# Side-chain swaps in a minibinder for a spider methyltransferase

The target is methylated-DNA--protein-cysteine methyltransferase from Araneoidea.

Target sequence: MTRFSSDQVLTQCVQWLKLYFDSEFEAVKKSLPPICPTIFASKGKFTACVWKTLASKVPPGETVSYGALAALCGNEGAGRAVGTAMATNPIPLVVPCHRVIRSDGTLGQYSGGKGNHTKVWLLGHEGAIHS

Starting minibinder: MSKSEKEKLKQLLEHMKKELADIGKIPDKEERQKKGKEILLEFIEELFKKGGFHEELFKVFLYVFEYIEELFSKKDYPKNPEDFDVDKILEKV

Structure prediction before any mutation:
Amino acid sequence: MTRFSSDQVLTQCVQWLKLYFDSEFEAVKKSLPPICPTIFASKGKFTACVWKTLASKVPPGETVSYGALAALCGNEGAGRAVGTAMATNPIPLVVPCHRVIRSDGTLGQYSGGKGNHTKVWLLGHEGAIHS
Amino acid sequence: MSKSEKEKLKQLLEHMKKELADIGKIPDKEERQKKGKEILLEFIEELFKKGGFHEELFKVFLYVFEYIEELFSKKDYPKNPEDFDVDKILEKV
């Protein structure tokens, strides 16, 4: 894997955020910024897998259940561990924890309920829900 | 983060507070949303260009974003400018 300088990573992350909020989702899907592996090393291998899988496999406008994400990471019964991984997400939006919802389609709690408004907004912005 | 970095961040947040207060006075929701988006994009550039891309500044970004999203909502209640508390935000870093 080609290493990026800190300036290149910064430029790509800023550009990506601007594209995301400007509703340029086709560009957003194609240009995931390089995420420093040390950000993911703060937790165990399953949690790192959850973050990487979520960022690479669940694009704007789509959602995934806690259980389905756990299964994608090789641990079908680990939905609660996925919930913990969402609560400890070191870089929201780039790792799109707001796209993880319950299997019945309900949004669940986000940051103790305060984040529900933000989760609804982000999903609506992406066209994943109608609000 | 250093005292110098916190002072630069404070100046940016005070600028944002003033801009958002002016935007909140706009009665037309679509104009308010358009200007809110413009200021959000400017904030992203200024925040991360000067401070880098790391967890502490991303927390600041999300807090400010939560405030700005109220400008995007359908409700006609403009956000109270005093709810944008620069000192409280700075405590998070």
């Amino acid at each position: 894997m080609t290493r990026f300088s800190s300036d290149q990573v910064l430029t790509q992350c800023v550009q990506w955020l601007k594209l995301y909020f400007d509703s340029e989702f086709e560009a957003v899907k194609k240009s995931l910024p390089p995420i420093c592996p040390t950000i993911f090393a703060s937790k165990g291998k399953f949690t790192a897998c959850v973050w990487k899988t979520l960022a690479s496999k669940v694009p704007p406008g789509e959602t995934v259940s806690y259980g389905a994400l756990a299964a994608l990471c090789g641990n079908e019964g680990a939905g609660r561990a996925v919930g913990t991984a969402m609560a400890t997400n070191p870089i929201p939006l780039v790792v799109p924890c707001h796209r993880v919802i319950r299997s019945d389609g309900t949004l669940g709690q986000y940051s103790g309920g305060k984040g529900n408004h933000t989760k609804v907004w982000l999903l609506g912005h992406e066209g994943a829900i109608h609000s | 983060m250093s005292k110098s970095e916190k002072e630069k961040l404070k100046q940016l947040l005070e600028h944002m507070k003033k801009e958002l207060a002016d935007i909140g006075k706009i009665p037309d929701k679509e104009e308010r949303q358009k200007k809110g988006k413009e200021i959000l994009l400017e904030f992203i550039e200024e925040l991360f260009k000067k401070g880098g891309f790391h967890e502490e500044l991303f927390k600041v970004f999300l807090y400010v974003f939560e405030y700005i999203e109220e400008l995007f909502s359908k409700k006609d209640y403009p956000k109270n400018p005093e709810d944008f508390d620069v000192d409280k935000i700075l405590e998070k870093v």

Every structure and binding effect described here is computed, and however plausible, none has been measured.

## E69Q

The first variant makes the swap E69Q in the binder's third helix, and predicted binding is reduced. In the starting design, E69 hydrogen-bonds to the target's H117 and T118 and lies against both, as well as W121. With glutamine, the prediction settles on no reliable placement, so there are no new contacts to compare. Glutamine keeps the length of glutamate but gives up its charge, which may matter beside these polar groups. The starting design remains the running best.

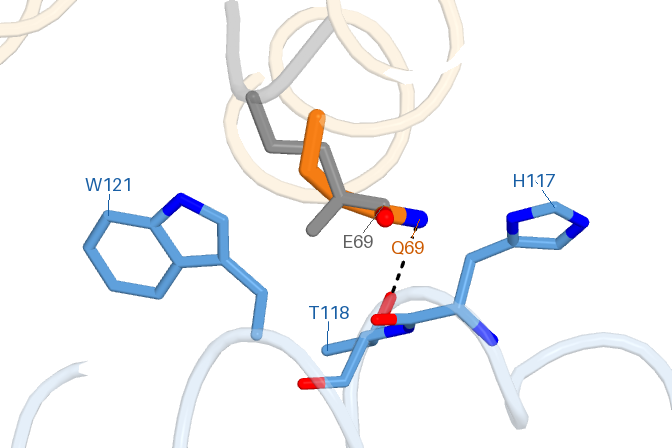
E69Q beside the target's H117, T118 and W121, with the old side chain in gray, the new one in orange and target residues in blue. Only one of the repeated predictions is pictured each time, with dashes for its possible hydrogen bonds; the description keeps to bonds found in a majority of the models.

## L62W

With L62W, also in the third helix, the modelled interface improves greatly. The leucine contacts only P92, in a target loop. Tryptophan keeps that contact and extends to the neighbouring L93 and to L122 on a target helix. The likely explanation is that the broad indole ring spans a hydrophobic patch that leucine is too small to cover. This variant becomes the running best, and W62 is carried forward.

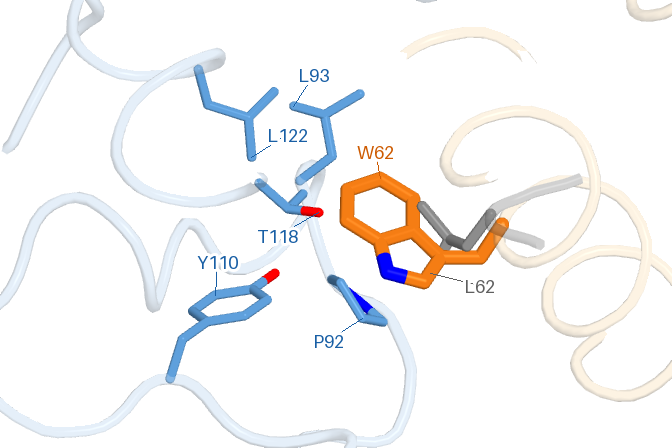
L62W with the target's P92, L93, Y110, T118 and L122.

## F48L

Swapping F48 for leucine in the binder's second helix puts the variant far behind in the prediction. The phenylalanine rests on the target's V14 and L17, whereas leucine meets V14 and the polar Q15 and no longer reaches L17.

The effects spread along the interface. The binder's L41 picks up the target's F21 and D22, and its I44 picks up K18, but the salt bridge from binder K37 to target D22 breaks and W62 loses L122. This suggests that the ring at position 48 helps set how the whole binder sits. F48 stays.

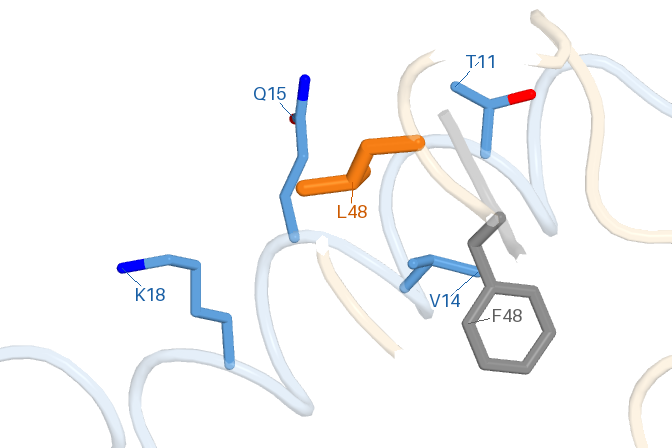
F48L near the target's T11, V14, Q15 and K18, with the old binder laid onto the new pose.

## E69D

The modelled interaction gets weaker with E69D, which shortens an acidic side chain of the third helix by one carbon. In the running best, E69 hydrogen-bonds to the target's H117 and lies against H117 and W121. Aspartate hydrogen-bonds to both H117 and T118 and still meets W121, but it loses the close packing with H117.

An added hydrogen bond thus does not guarantee a better prediction. Since glutamine keeps the length, aspartate keeps the charge and both fall behind, the position appears to need the two properties together. E69 is retained.

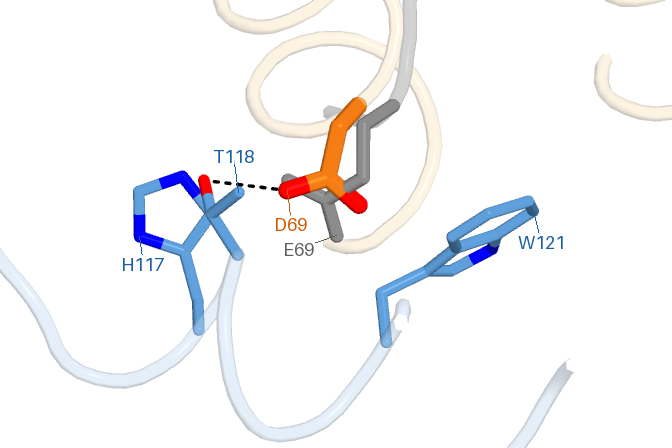
E69D with the target's H117, T118 and W121.

## F48Y

F48Y adds a hydroxyl to the ring in the second helix, and the modelled interface deteriorates sharply. Where phenylalanine contacts the target's V14 and L17, tyrosine lies against T11, V14 and Q15. The binder's I44 gains K18 and its F53 gains V14, while the salt bridge between K37 and target D22 and the contact between W62 and target L122 both disappear.

These are the same losses seen with leucine. Being aromatic is evidently not enough: the site seems to suit the particular shape and nonpolar tip of phenylalanine, the only one of the three to reach L17. The swap is dropped.

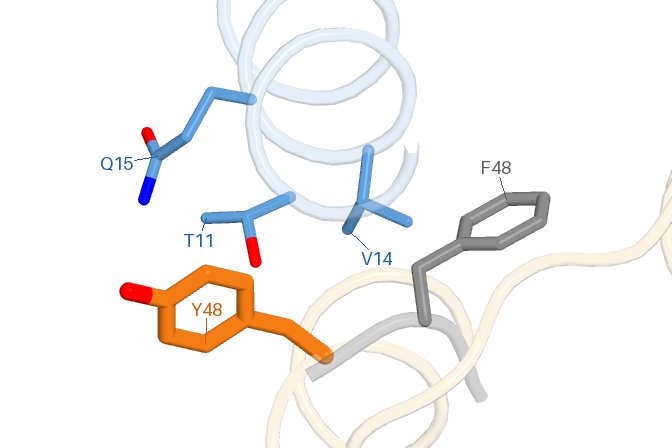
F48Y near the target's T11, V14 and Q15, with the old binder laid onto the new pose.

## F65L

Predicted binding is greatly reduced by F65L, in the third helix. F65 sits among the target's F21, W121 and L122, bridging two target helices. Leucine keeps only F21, and the binder's nearby F61 also loses its contact with L17. Although leucine is hydrophobic, it probably lacks the reach and flat face needed to fill the space between these large side chains. The running best keeps F65.

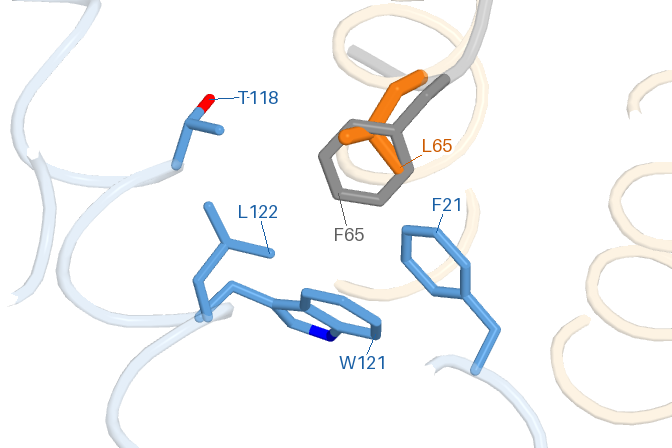
F65L among the target's F21, T118, W121 and L122.

## F61Y

One helical turn earlier, the F61Y variant comes out far behind in the prediction. Both phenylalanine and tyrosine contact the target's L17 and F21, and the only other change is a new contact between the binder's F53 and the target's I35. The contacts do not explain so large a drop. One possibility is that the hydroxyl ends up in nonpolar surroundings, where it sheds water without finding a hydrogen-bond partner. F61 stays in place.

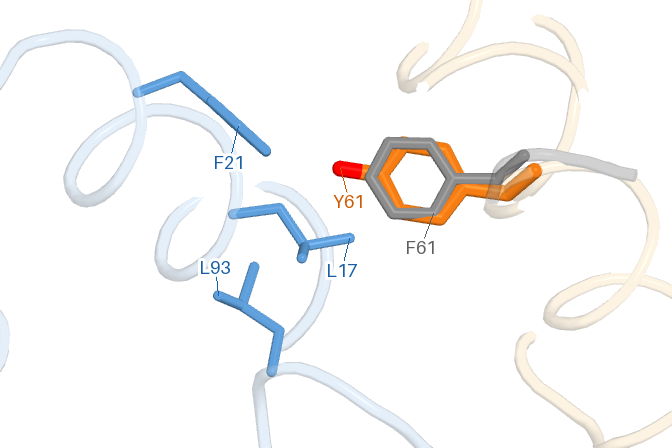
F61Y with the target's L17, F21 and L93.

## F61L

With F61L at the same position, the modelled interaction becomes much weaker. The phenylalanine ring lies against the target's L17 and F21, but leucine only grazes L17 and leaves F21 altogether. The smaller side chain presumably leaves a gap in the hydrophobic middle of the interface. Taken with the tyrosine variant, this points to a site that needs a full ring with no polar group on it. The running best is unchanged.

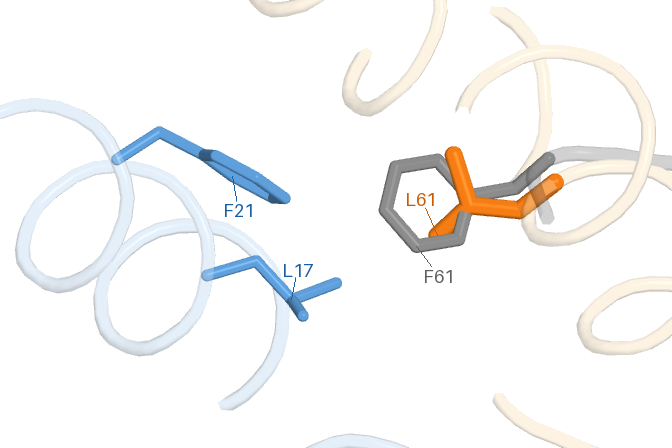
F61L beside the target's L17 and F21.

## E66V

E66V replaces an acid in the third helix with a small branched hydrophobe, and predicted binding is essentially unchanged. E66 lies against the target's K114 without forming a salt bridge. Valine gives up that contact and only brushes T118. Neither side chain seems to contribute much, as might be expected at the rim of an interface. With no clear gain, E66 is kept.

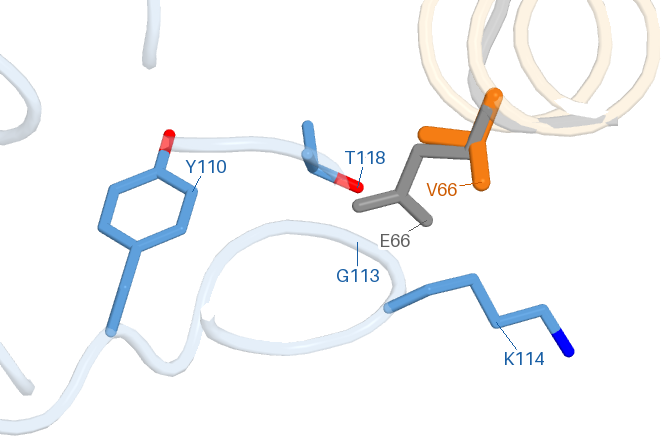
E66V near the target's Y110, G113, K114 and T118.

## F65T

The modelled interface deteriorates badly with F65T in the third helix. The swap removes the ring that contacts the target's F21, W121 and L122, and the variant's position on the target is too uncertain for its contacts to be read. Threonine is small, partly polar and less favorable in a helix. Because leucine also falls far behind here, loss of the large ring is the simplest explanation for both results. F65 remains.

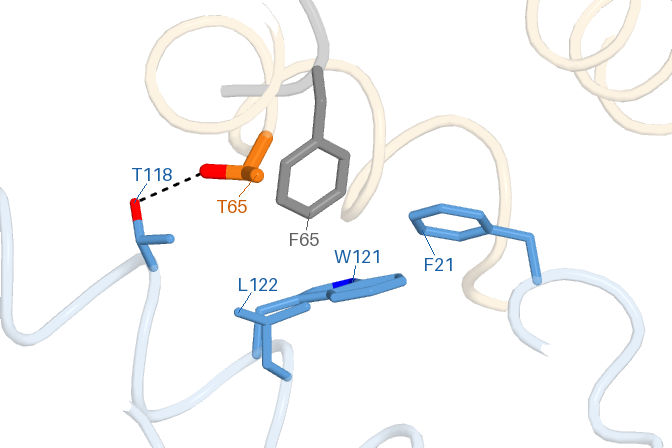
F65T with the target's F21, T118, W121 and L122.

## G52A

G52A, in the loop between the binder's second and third helices, comes out behind in the prediction. Glycine and alanine each make only glancing contact with the target's L10, so the contacts offer no explanation. Glycine can adopt backbone angles that are costly for other residues, and the loop may rely on that freedom to place the adjacent F53. The running best keeps its glycine.

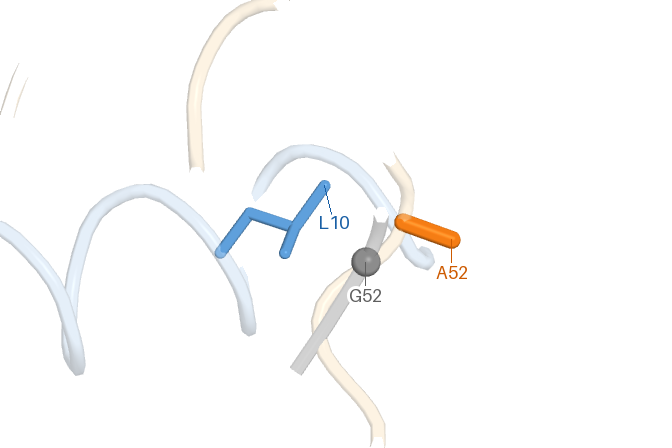
G52A next to the target's L10.

## F72M

Predicted binding is improved by F72M, late in the third helix. Methionine contacts the target's W121, just as phenylalanine does, and the differences appear in the binder's second helix. There Q33 gains a hydrogen bond to W121, and K37 moves against W121 while giving up its salt bridge to the target's D22.

A slimmer, flexible side chain may leave room for these residues to gather around the indole. The result also suggests that the D22 salt bridge is dispensable, so its loss alone is unlikely to explain the position 48 variants. This variant becomes the running best, carrying W62 and M72.

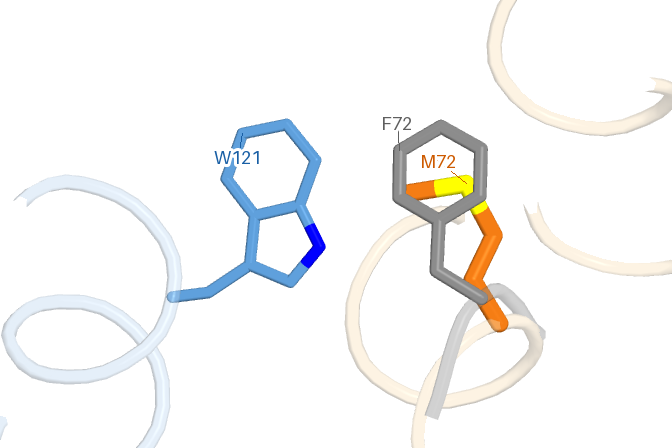
F72M against the target's W121.

## K37W

Introducing K37W in the second helix makes the modelled interaction far weaker. Tryptophan contacts the target's W121 as the lysine does, but the surrounding arrangement comes apart. The binder's Q33 loses its hydrogen bond to W121, M72 loses its contact with W121, and E69 loses a hydrogen bond that it makes to the target's T118 in the running best. The bulky ring probably crowds a corner where the slender lysine fits alongside its neighbours. K37 is retained.

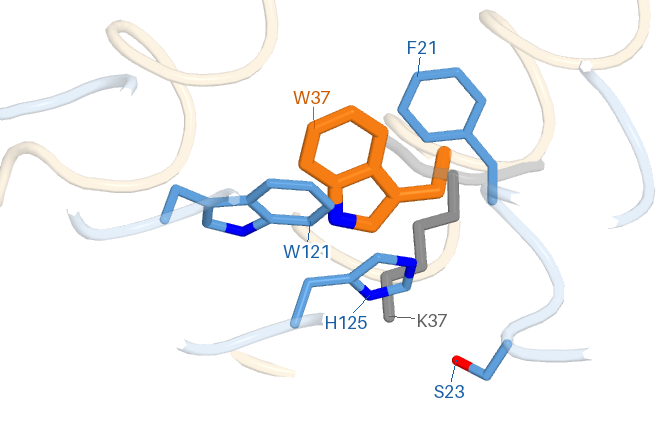
K37W with the target's F21, S23, W121 and H125.

## L41I

The L41I variant, with a swap in the second helix, comes out ahead in the prediction. Leucine contacts only the target's K18, while isoleucine reaches K18, F21 and D22. Branching closer to the backbone may fit this face of the target helix more snugly.

Contacts also appear some distance away. The binder's F53 lies against the target's F4 and forms a backbone-to-backbone hydrogen bond with it, and the binder's H54 meets the target's M1. How so small a swap engages the target's N-terminal segment is unclear, as is the share of the gain that comes from it. I41 joins W62 and M72 in the new running best.

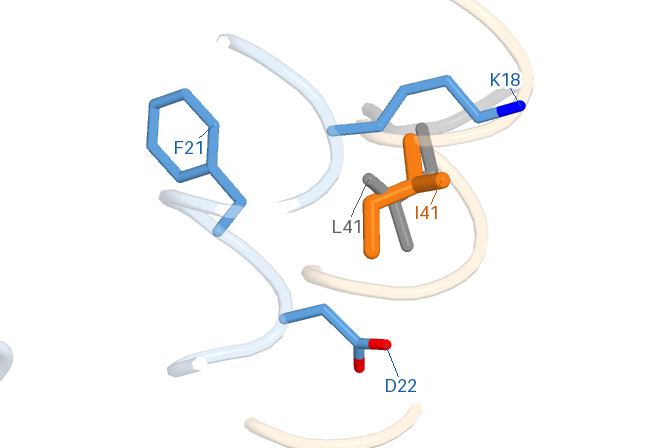
L41I with the target's K18, F21 and D22.

## E45D

E45D, a turn further along the second helix, leaves the modelled interface about as good as before. Glutamate forms a salt bridge with the target's K18, and aspartate preserves it while also lying against the lysine. That long, flexible partner can probably adjust to an acid of either length, in contrast to the site around position 69. The running best keeps E45.

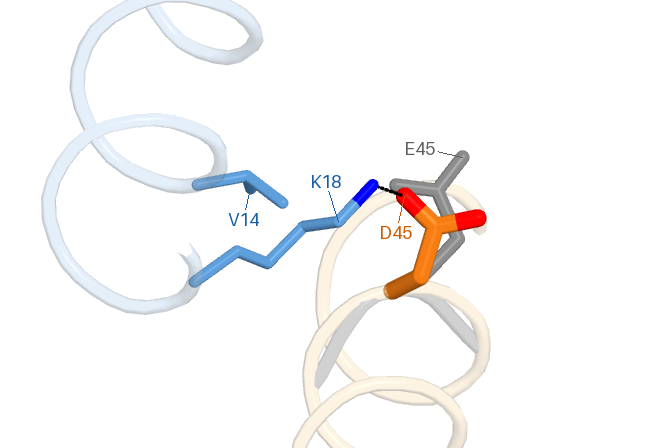
E45D near the target's V14 and K18.

## K37F

With K37F in the second helix, predicted binding is sharply reduced. Phenylalanine keeps the lysine's contact with the target's W121 and adds F21. However, the binder's I41 loses F21 and D22, and Q33 again loses its hydrogen bond to W121.

Both aromatic swaps at position 37 therefore seem to disturb neighbours that are already well placed. Both also remove a positive charge, so the effects of bulk and charge cannot be separated. K37 stays.

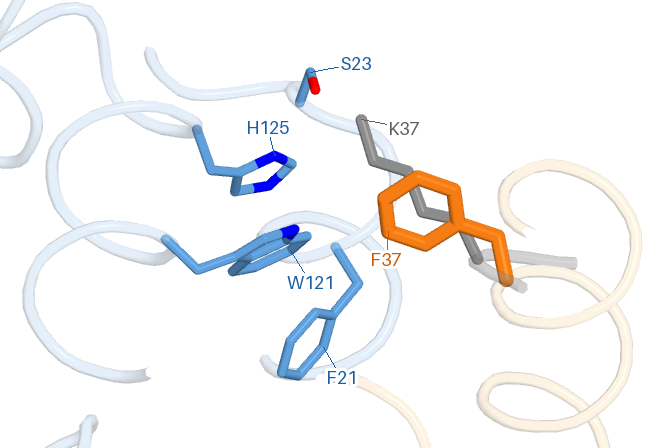
K37F with the target's F21, S23, W121 and H125.

## E70D

The E70D variant, in the third helix, comes out roughly level in the prediction. E70 only skims the target's H117, and the shorter aspartate makes no consistent contact with the target. The position appears to lie at the very edge of the interface, where so faint a contact costs little to lose. The swap is not carried forward.

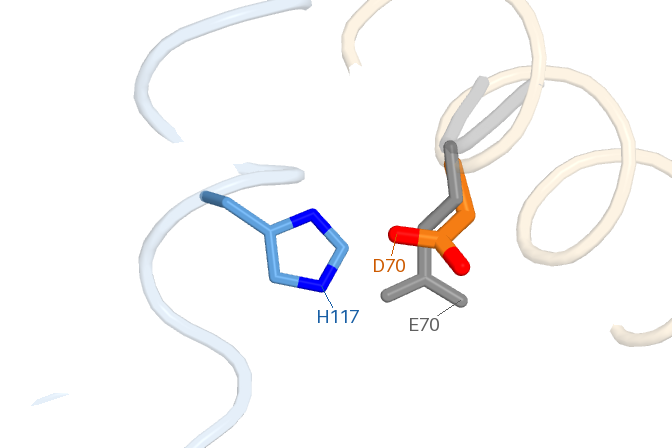
E70D near the target's H117.

## The final design

The best design overall combines L41I, L62W and F72M. It comes out far ahead of the starting design in the prediction, and its interface is modelled with confidence.

Final sequence: MSKSEKEKLKQLLEHMKKELADIGKIPDKEERQKKGKEILIEFIEELFKKGGFHEELFKVFWYVFEYIEELMSKKDYPKNPEDFDVDKILEKV

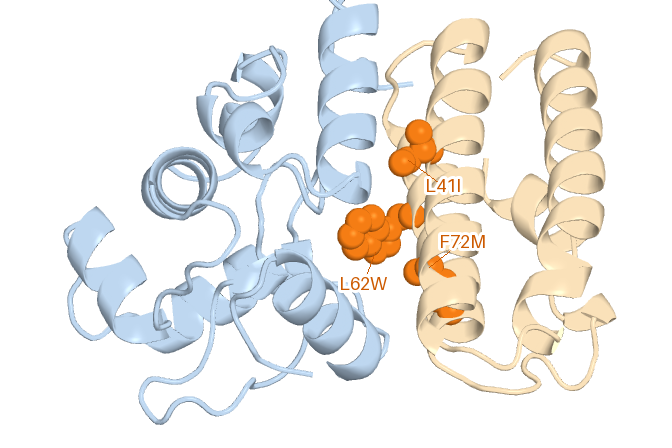
The whole final complex, with the target in pale blue, the binder in pale orange and the side chains that differ from the start as orange spheres.

## What this target wants from a binder

The predictions favor a hydrophobic core of well-fitted rings. They favor phenylalanine at binder position 48 against the target's V14 and L17, at 61 against L17 and F21, and at 65 among F21, T118, W121 and L122. Tryptophan at 62, spanning P92, L93 and L122, gives the largest predicted gain. Isoleucine is preferred to leucine at 41, along K18, F21 and D22. The binder's L40, I44, F53 and F58 extend this core, and residues 53 to 56 meet the target's N-terminal segment, though none of these positions is tested by a swap.

Around the target's W121, the predictions favor slender, flexible side chains: methionine at 72 and lysine at 37, with Q33 supplying a hydrogen bond. Glutamate is preferred at 69, next to H117, and glycine at 52 in the loop. Either acid serves at 45 opposite K18, and rim positions 66 and 70 tolerate the swaps tried.

The predictions disfavor shrinking the rings at 48, 61 or 65, adding a hydroxyl at 48 or 61, placing an aromatic residue at 37, and shortening or neutralizing E69. A new contact seems to help most when it leaves the neighbouring core contacts intact.